# A minibinder against a Leucobacter insecticola toxin

The starting design is a helical minibinder of 92 residues, modelled against a toxin from Leucobacter insecticola, possibly just one domain of it.

Target sequence: MSPELHPSARKHYRRDRLDDEAVRYAATHIFNSRPLDDEDDPRRWLMVGSDPAGRLLELVMLIFDDGYEIIIHAMKARPQFIEEL

Starting binder: SRFRNFFFSEDAKKNIDSIVKFAKKNPELKEALKEFKKGGKQGLQKFVDLMLDVIFEKNELKDISSESREKLREGLLKMLSSMYDLLKEKIQ

Computed backbone of the complex, before any changes:
Amino acid sequence: MSPELHPSARKHYRRDRLDDEAVRYAATHIFNSRPLDDEDDPRRWLMVGSDPAGRLLELVMLIFDDGYEIIIHAMKARPQFIEEL
Amino acid sequence: SRFRNFFFSEDAKKNIDSIVKFAKKNPELKEALKEFKKGGKQGLQKFVDLMLDVIFEKNELKDISSESREKLREGLLKMLSSMYDLLKEKIQ
């Protein structure tokens, strides 16, 4: 089951020419990820994945202990975001 | 830091088709696909290196640190290794 998309994940869609399909695809083609903290529920994950055209997208996903996943941020990957992974 | 939650699409065939289409648009990657088909796992490593070069150029990421580049290379290699047999079948 693909992760849910929170409306906040769509705030950069117009600028970066993204859509839900591209973001969901990137969420299943992750090159690297790192959790932001050791505290549980929900855990924030920083991720970089690619869309079908090879664009790298930065994502932030919340992953709950029960397995619920929701993407809260998506945009064209920035170099500084990649360096923080 | 390694993948903690590696996400796979339930439609692995569709994902493989997209990767092959991406590679065929670039002459160097297209040639590397031939080498991968012939050379097994060693060919996959070369393909991954070239694919990462193409991705980094496309995304203007040539200036990121070699540490970050290596983490992304490992992730791509893991991803393509997990789909190795399907990828080889799709190369024609």

The binder's second helix lies along target Y25, H29, A53 and G54. Its fourth helix covers target F31 and the strand at G54 to L56, the following loop meets target P79, I82 and E83, and its fifth helix runs back toward F31.

All structures and binding changes here are computational predictions, not observations. Every change is to the binder, and each step is compared with the parent, the best design so far.

## The second helix and the target strands

Problem: Can N15Y+S18F be regarded as beneficial for engaging the target?

Solution: Yes, it is predicted to be beneficial, and it becomes the parent. In the second helix, binder Y15 trades asparagine's hydrogen bond to target H29 for packing against H29 and F31. Binder S18 met only target Y25, whereas F18 also reaches H29, F31, S50, P52 and G54. The rings probably bury surface that small polar side chains leave open, though their shares cannot be separated.

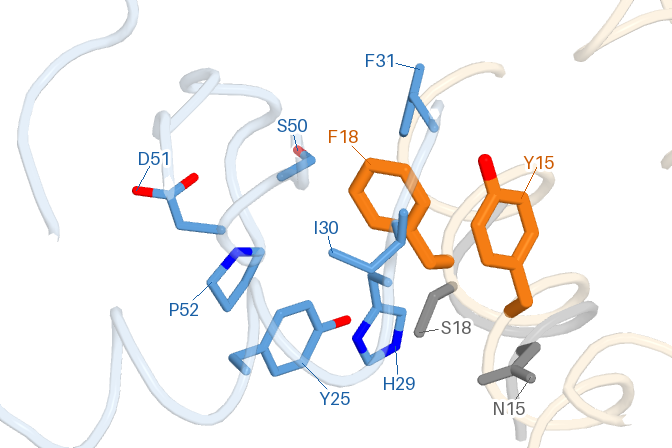
N15Y+S18F near target Y25, H29, F31 and P52, with the old binder laid onto the new pose, old side chains gray, new ones orange and target residues blue. Each close-up shows one of several predicted models, with close polar atoms joined by dashes; some don't hold up in repeat predictions, and the text doesn't count them.

Problem: What would you expect F7M+N59Q to do to the strength of binding, if anything?

Solution: Probably weaken it, so the parent stays. Binder loop position 7 has no steady contact either way. In the fourth helix, binder N59 hydrogen-bonds to the backbone of target G54 and L56, but Q59 keeps only the L56 bond. The longer amide may fit this strand less well. Binder F18 also loses target H29, F31 and S50.

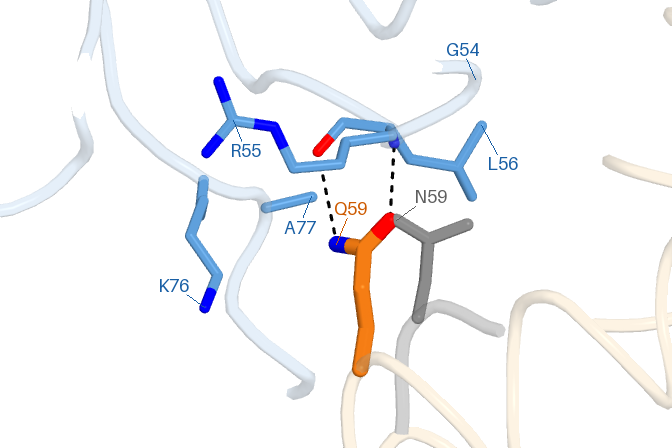
N59Q beside target G54, R55 and L56.

Problem: Is N59Q+L72K best labelled beneficial, detrimental or neutral?

Solution: Strongly detrimental in the prediction, and it is dropped. No reliable pose emerges, so new contacts cannot be read. Binder L72, in the fifth helix, had rested against target N32. Since N59Q still allowed a pose in the previous step, suspicion falls on placing a charge where leucine sat.

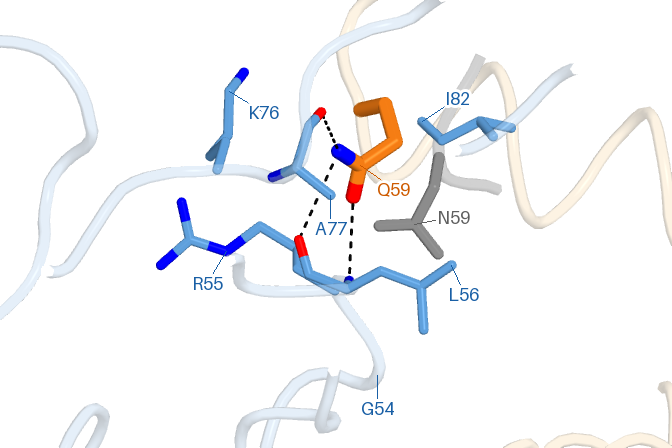
N59Q with target G54, R55, L56 and I82.

## The target's H29 loop and last helix

Problem: Could you tell me whether K14S+I64V improves affinity for the target?

Solution: Yes, predicted affinity improves, and both changes are carried forward. Binder K14 only grazes target H29, while the short S14 hydrogen-bonds to it. In the binder loop, V64 keeps isoleucine's contacts with target P79 and I82. The new bond is a plausible source of the gain, but neither change is tried alone.

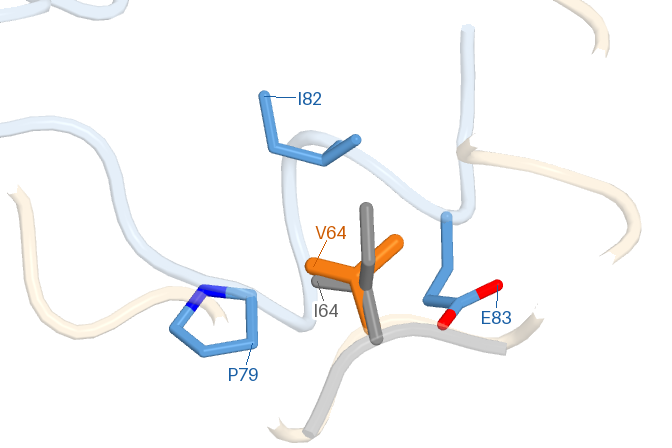
I64V facing target P79, I82 and E83.

Problem: For binding, is F7N+S14A an upgrade or a downgrade?

Solution: A large predicted downgrade, so it is set aside. Binder A14 still touches target H29 but has no hydroxyl to bond with it. Binder N7 loses phenylalanine's faint contact with target E69, and the pose shifts. The missing bond may matter, as may a polar residue replacing a ring.

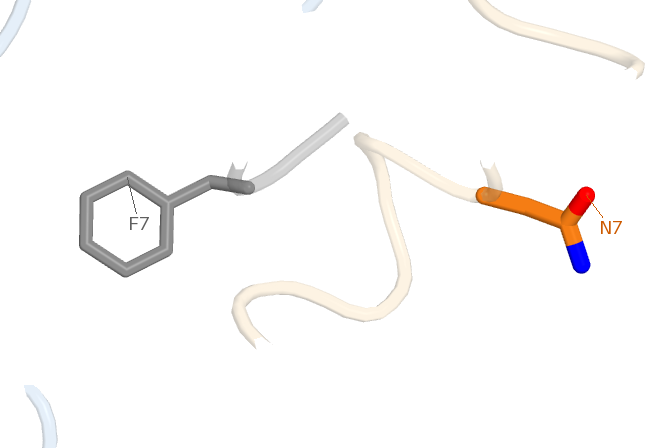
F7N, with the old binder laid onto the new pose and no target residue close enough to draw.

Problem: Can F7V+S65N be considered beneficial?

Solution: No, it is predicted to be inconsequential, and the parent stands. Binder V7 has no steady contact, so a ring seems dispensable there. In the loop, binder N65 keeps serine's hydrogen bonds to target E83 and adds packing, while binder S68 loses its bond to E83. These effects may cancel.

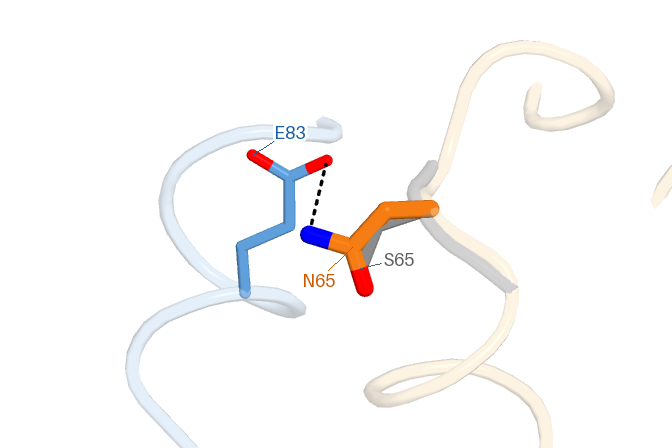
S65N next to target E83.

## The fourth and fifth helices

Problem: What would you expect R2S+K58L to do to binding?

Solution: Probably nothing, and it is not kept. In the first helix, binder S2 brushes target S33 and W45, where arginine had no steady partner. Binder L58 lies against target G54 just as lysine did, suggesting that this contact needs a carbon chain more than a charge.

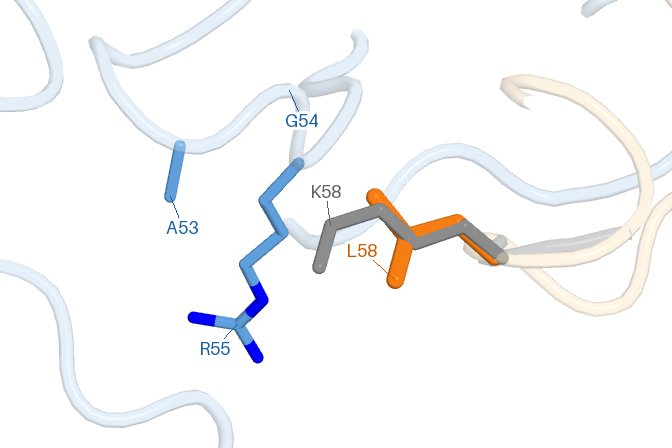
K58L beside target A53, G54 and R55.

Problem: Which label suits I55L+F56L: beneficial, detrimental or neutral?

Solution: Beneficial, by prediction, and this is the new parent. Binder L55 keeps isoleucine's contact with target F31 but exchanges target L56 for G54. Binder L56 lightly touches target L56, where phenylalanine had no steady contact. The pose shifts, and binder K71 gains hydrogen bonds with target N32, E83 and L85, although binder V64 loses target I82. Reshaping these hydrophobic side chains may seat the helices better.

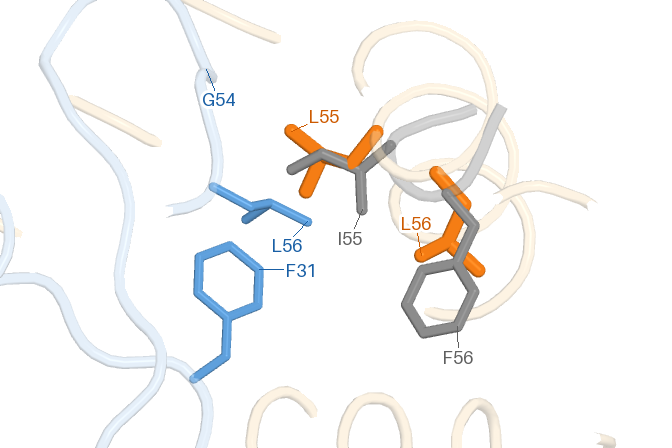
I55L+F56L near target F31, G54 and L56.

Problem: Does D11N+L76F improve this binder's affinity?

Solution: No, predicted affinity is steady, and the parent remains. Binder N11 meets target T28, which aspartate did not. Binder F76 keeps leucine's packing and backbone-to-backbone hydrogen bond with target F31, so either hydrophobic residue seems to serve. Binder K71 loses its bonds to target E83 and L85 without an evident net cost.

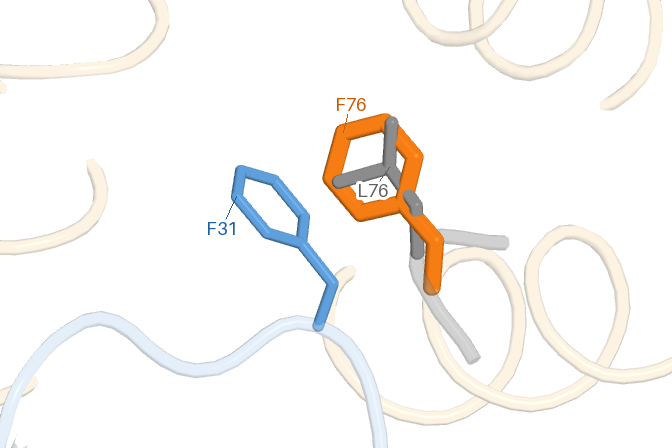
L76F against target F31.

Problem: Is the S1Q+K71Y variant an upgrade or a downgrade?

Solution: A predicted downgrade, and it is discarded. Binder Q1 makes a faint new contact with target P35. Binder Y71 gives up lysine's bonds to the backbone of target E83 and L85, bonding to S33 instead, and binder L72 loses target V48. The ring may disturb nearby packing, but the lost bonds alone explain little, since the previous step also lacks them.

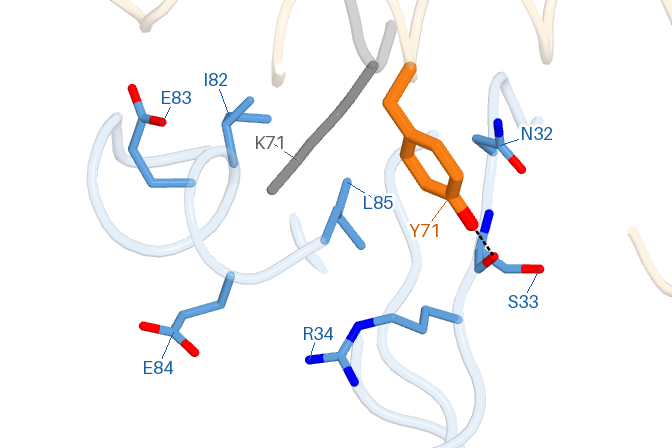
K71Y among target N32, S33, E83 and L85.

## Around the target's P52 turn

Problem: Can R2H+F18L be regarded as beneficial?

Solution: No, it is predicted to be severely detrimental, and the parent is retained. Binder H2 gains contacts with target W45 and I63. Binder L18, however, reaches only target P52 and A53, whereas phenylalanine spanned H29, F31, S50, P52 and G54. Binder S14 and Y15 also lose hydrogen bonds. Leucine is probably too small to bridge this surface, though R2H may contribute.

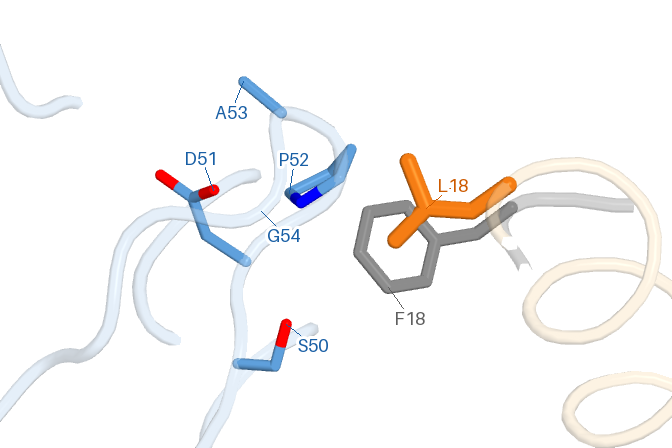
F18L near target S50, P52, A53 and G54, with the old binder laid onto the new pose.

Problem: What, if anything, would K58H+N59Y do to binding strength?

Solution: Probably weaken it greatly, so it goes no further. Binder H58 loses target G54. Binder Y59 bonds to the backbone of target R55 in place of G54 and L56, the pose shifts, and the binder's second helix loosens its hold on target H29. As with glutamine, a larger residue seems unable to reproduce asparagine's fit to the strand.

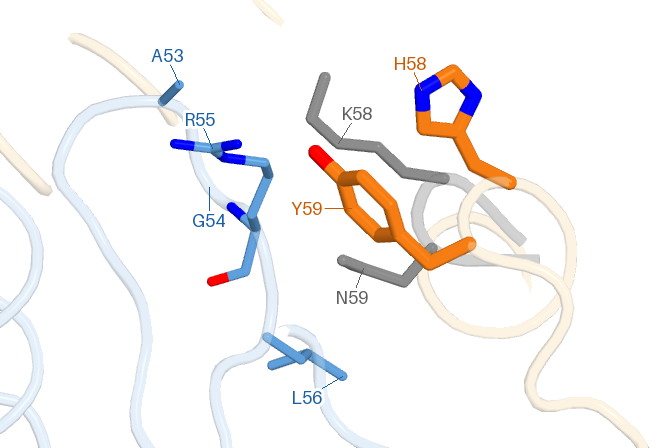
K58H+N59Y along target A53, G54, R55 and L56.

## The fifth helix and the second helix

Problem: Choose one label for I16V+S68A: beneficial, detrimental or neutral?

Solution: Neutral in the prediction, leaving the parent in place. Binder position 16 has no steady target contact with either residue. Binder A68 keeps serine's contact with target I82 and adds E83. The hydroxyl makes no bond to the target in this parent, which may be why it is expendable.

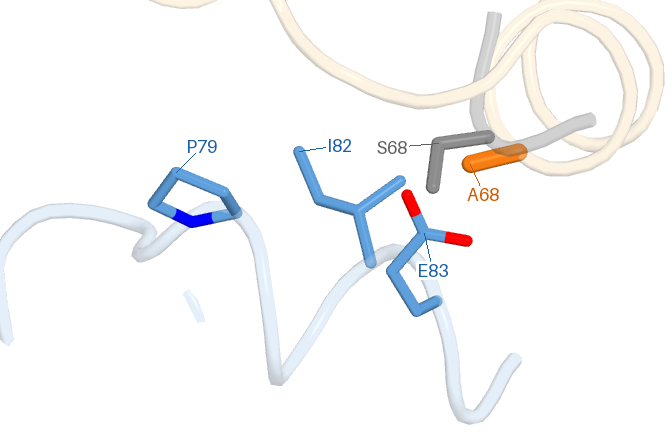
S68A near target P79, I82 and E83.

Problem: Could you tell me whether D11N+E31D raises affinity?

Solution: No, computed affinity holds level, and neither change is kept. Binder N11 again touches target T28, and again no gain appears. Binder position 31, in the third helix, stays out of contact with either acidic side chain.

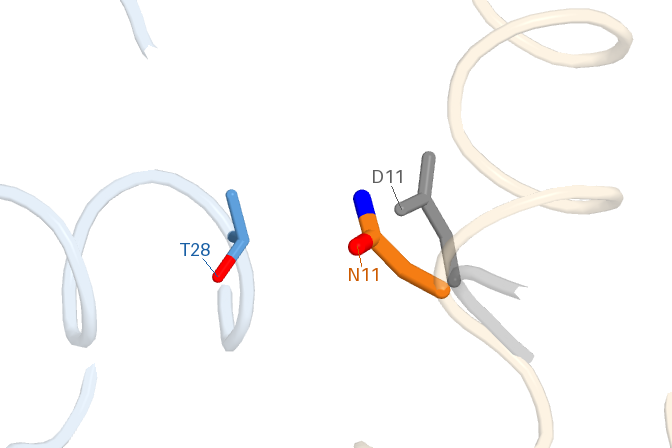
D11N beside target T28.

Problem: Is F22L+L72F an upgrade or a downgrade for binding?

Solution: A steep predicted downgrade, so the parent stays. Binder L22 keeps target G54 but loses A53. Binder F72 adds target F31 to leucine's contacts with V48 and I82, yet the pose shifts and binder K71 loses bonds with target N32 and E83. The larger ring may crowd this site, or the smaller L22 may leave a gap.

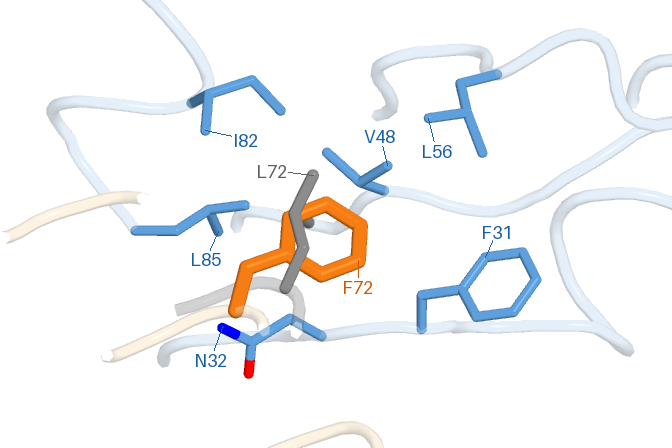
L72F among target F31, V48, L56 and I82.

Problem: Can Y15N+K71L be counted as beneficial?

Solution: No, it is predicted to be very detrimental, and it is dropped. Binder Y15 lay against target H29 and I30 and bonded to the I30 backbone, while N15 only skims T28 and H29. Binder L71 keeps its backbone bond to target N32 but has no amine for E83 or L85. The pose shifts, perhaps because both sites loosen together.

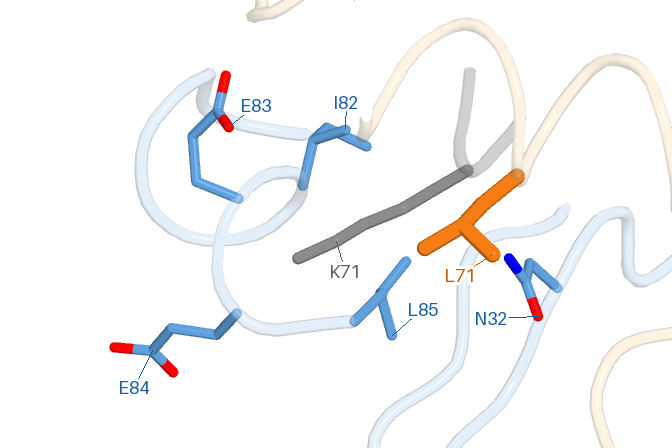
K71L near target N32, I82, E83 and L85.

Problem: What would you expect S1Q+Y15F to do to binding?

Solution: Probably nothing, and the parent is unchanged. Binder position 1 has no steady contact. Binder F15 loses tyrosine's bond to target I30 but rests against H29 and F31. Alongside the asparagine variants, this suggests that the ring matters more than the hydroxyl.

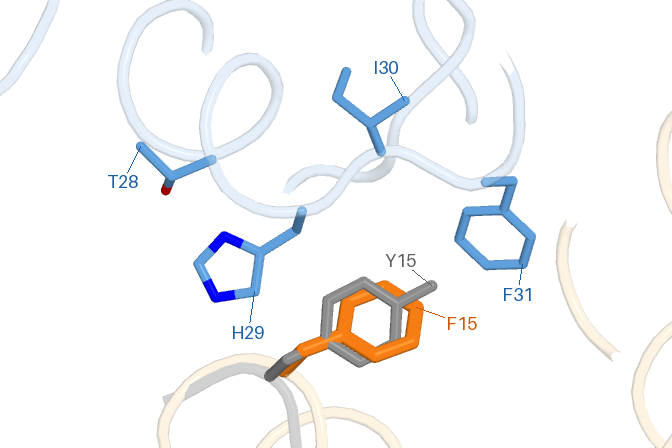
Y15F beside target H29, I30 and F31.

## The edges of the interface

Problem: Would you label F3L+E60K beneficial, detrimental or neutral?

Solution: Neutral, as modelled, so it is not adopted. Binder L3 leaves phenylalanine's contacts with target I30 and W45 and only grazes E69. Binder K60 loses glutamate's salt bridge to target K76. The contacts do not explain why so little changes; both may be peripheral.

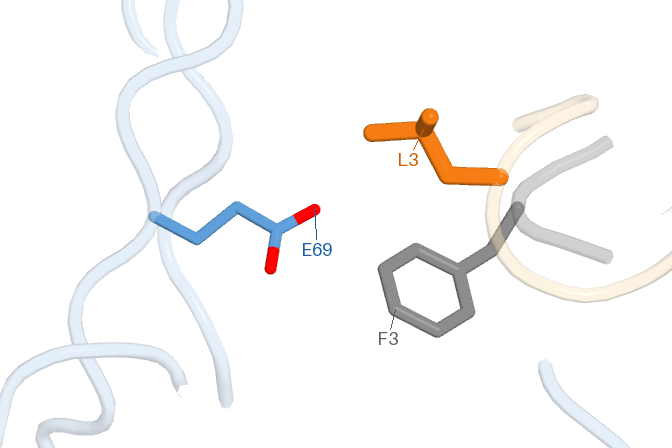
F3L near target E69, with the old binder laid onto the new pose.

## What this target wants

The best design carries K14S+N15Y+S18F+I55L+F56L+I64V. It is predicted to bind far better than the start, with a confidently modelled interface.

Final binder: SRFRNFFFSEDAKSYIDFIVKFAKKNPELKEALKEFKKGGKQGLQKFVDLMLDVLLEKNELKDVSSESREKLREGLLKMLSSMYDLLKEKIQ

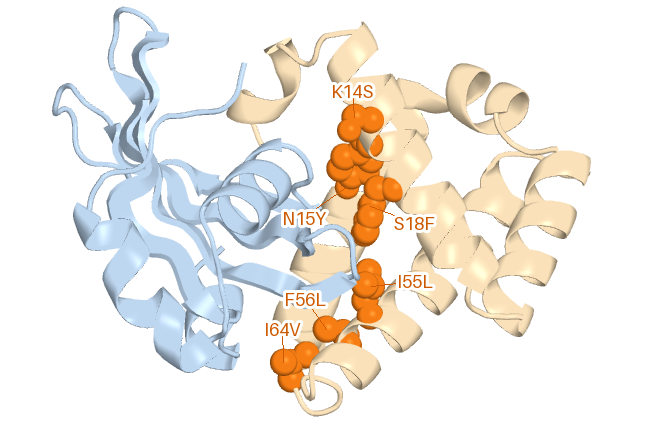
The whole final complex, with the target pale blue, the binder pale orange and side chains that differ from the start as orange spheres.

The predictions favor aromatic coverage of the target's H29, F31 and P52 region, with phenylalanine at binder 18, tyrosine or phenylalanine at 15, and serine at 14 to bond with target H29. Along target G54 to L56, they favor leucines at binder 55 and 56 and the short amide of binder N59. They also favor keeping binder F22, K71 and L72, with a hydrophobic residue at 76 against target F31. Because the changes come in pairs, these individual preferences are inferences.

Binder positions 3, 11, 60, 65 and 68 appear tolerant, and extra contacts at the rim bring no evident gain. The predictions argue against shrinking the rings at binder 15 and 18, removing the hydroxyl at 14, enlarging 59, or putting charge or extra bulk at 72.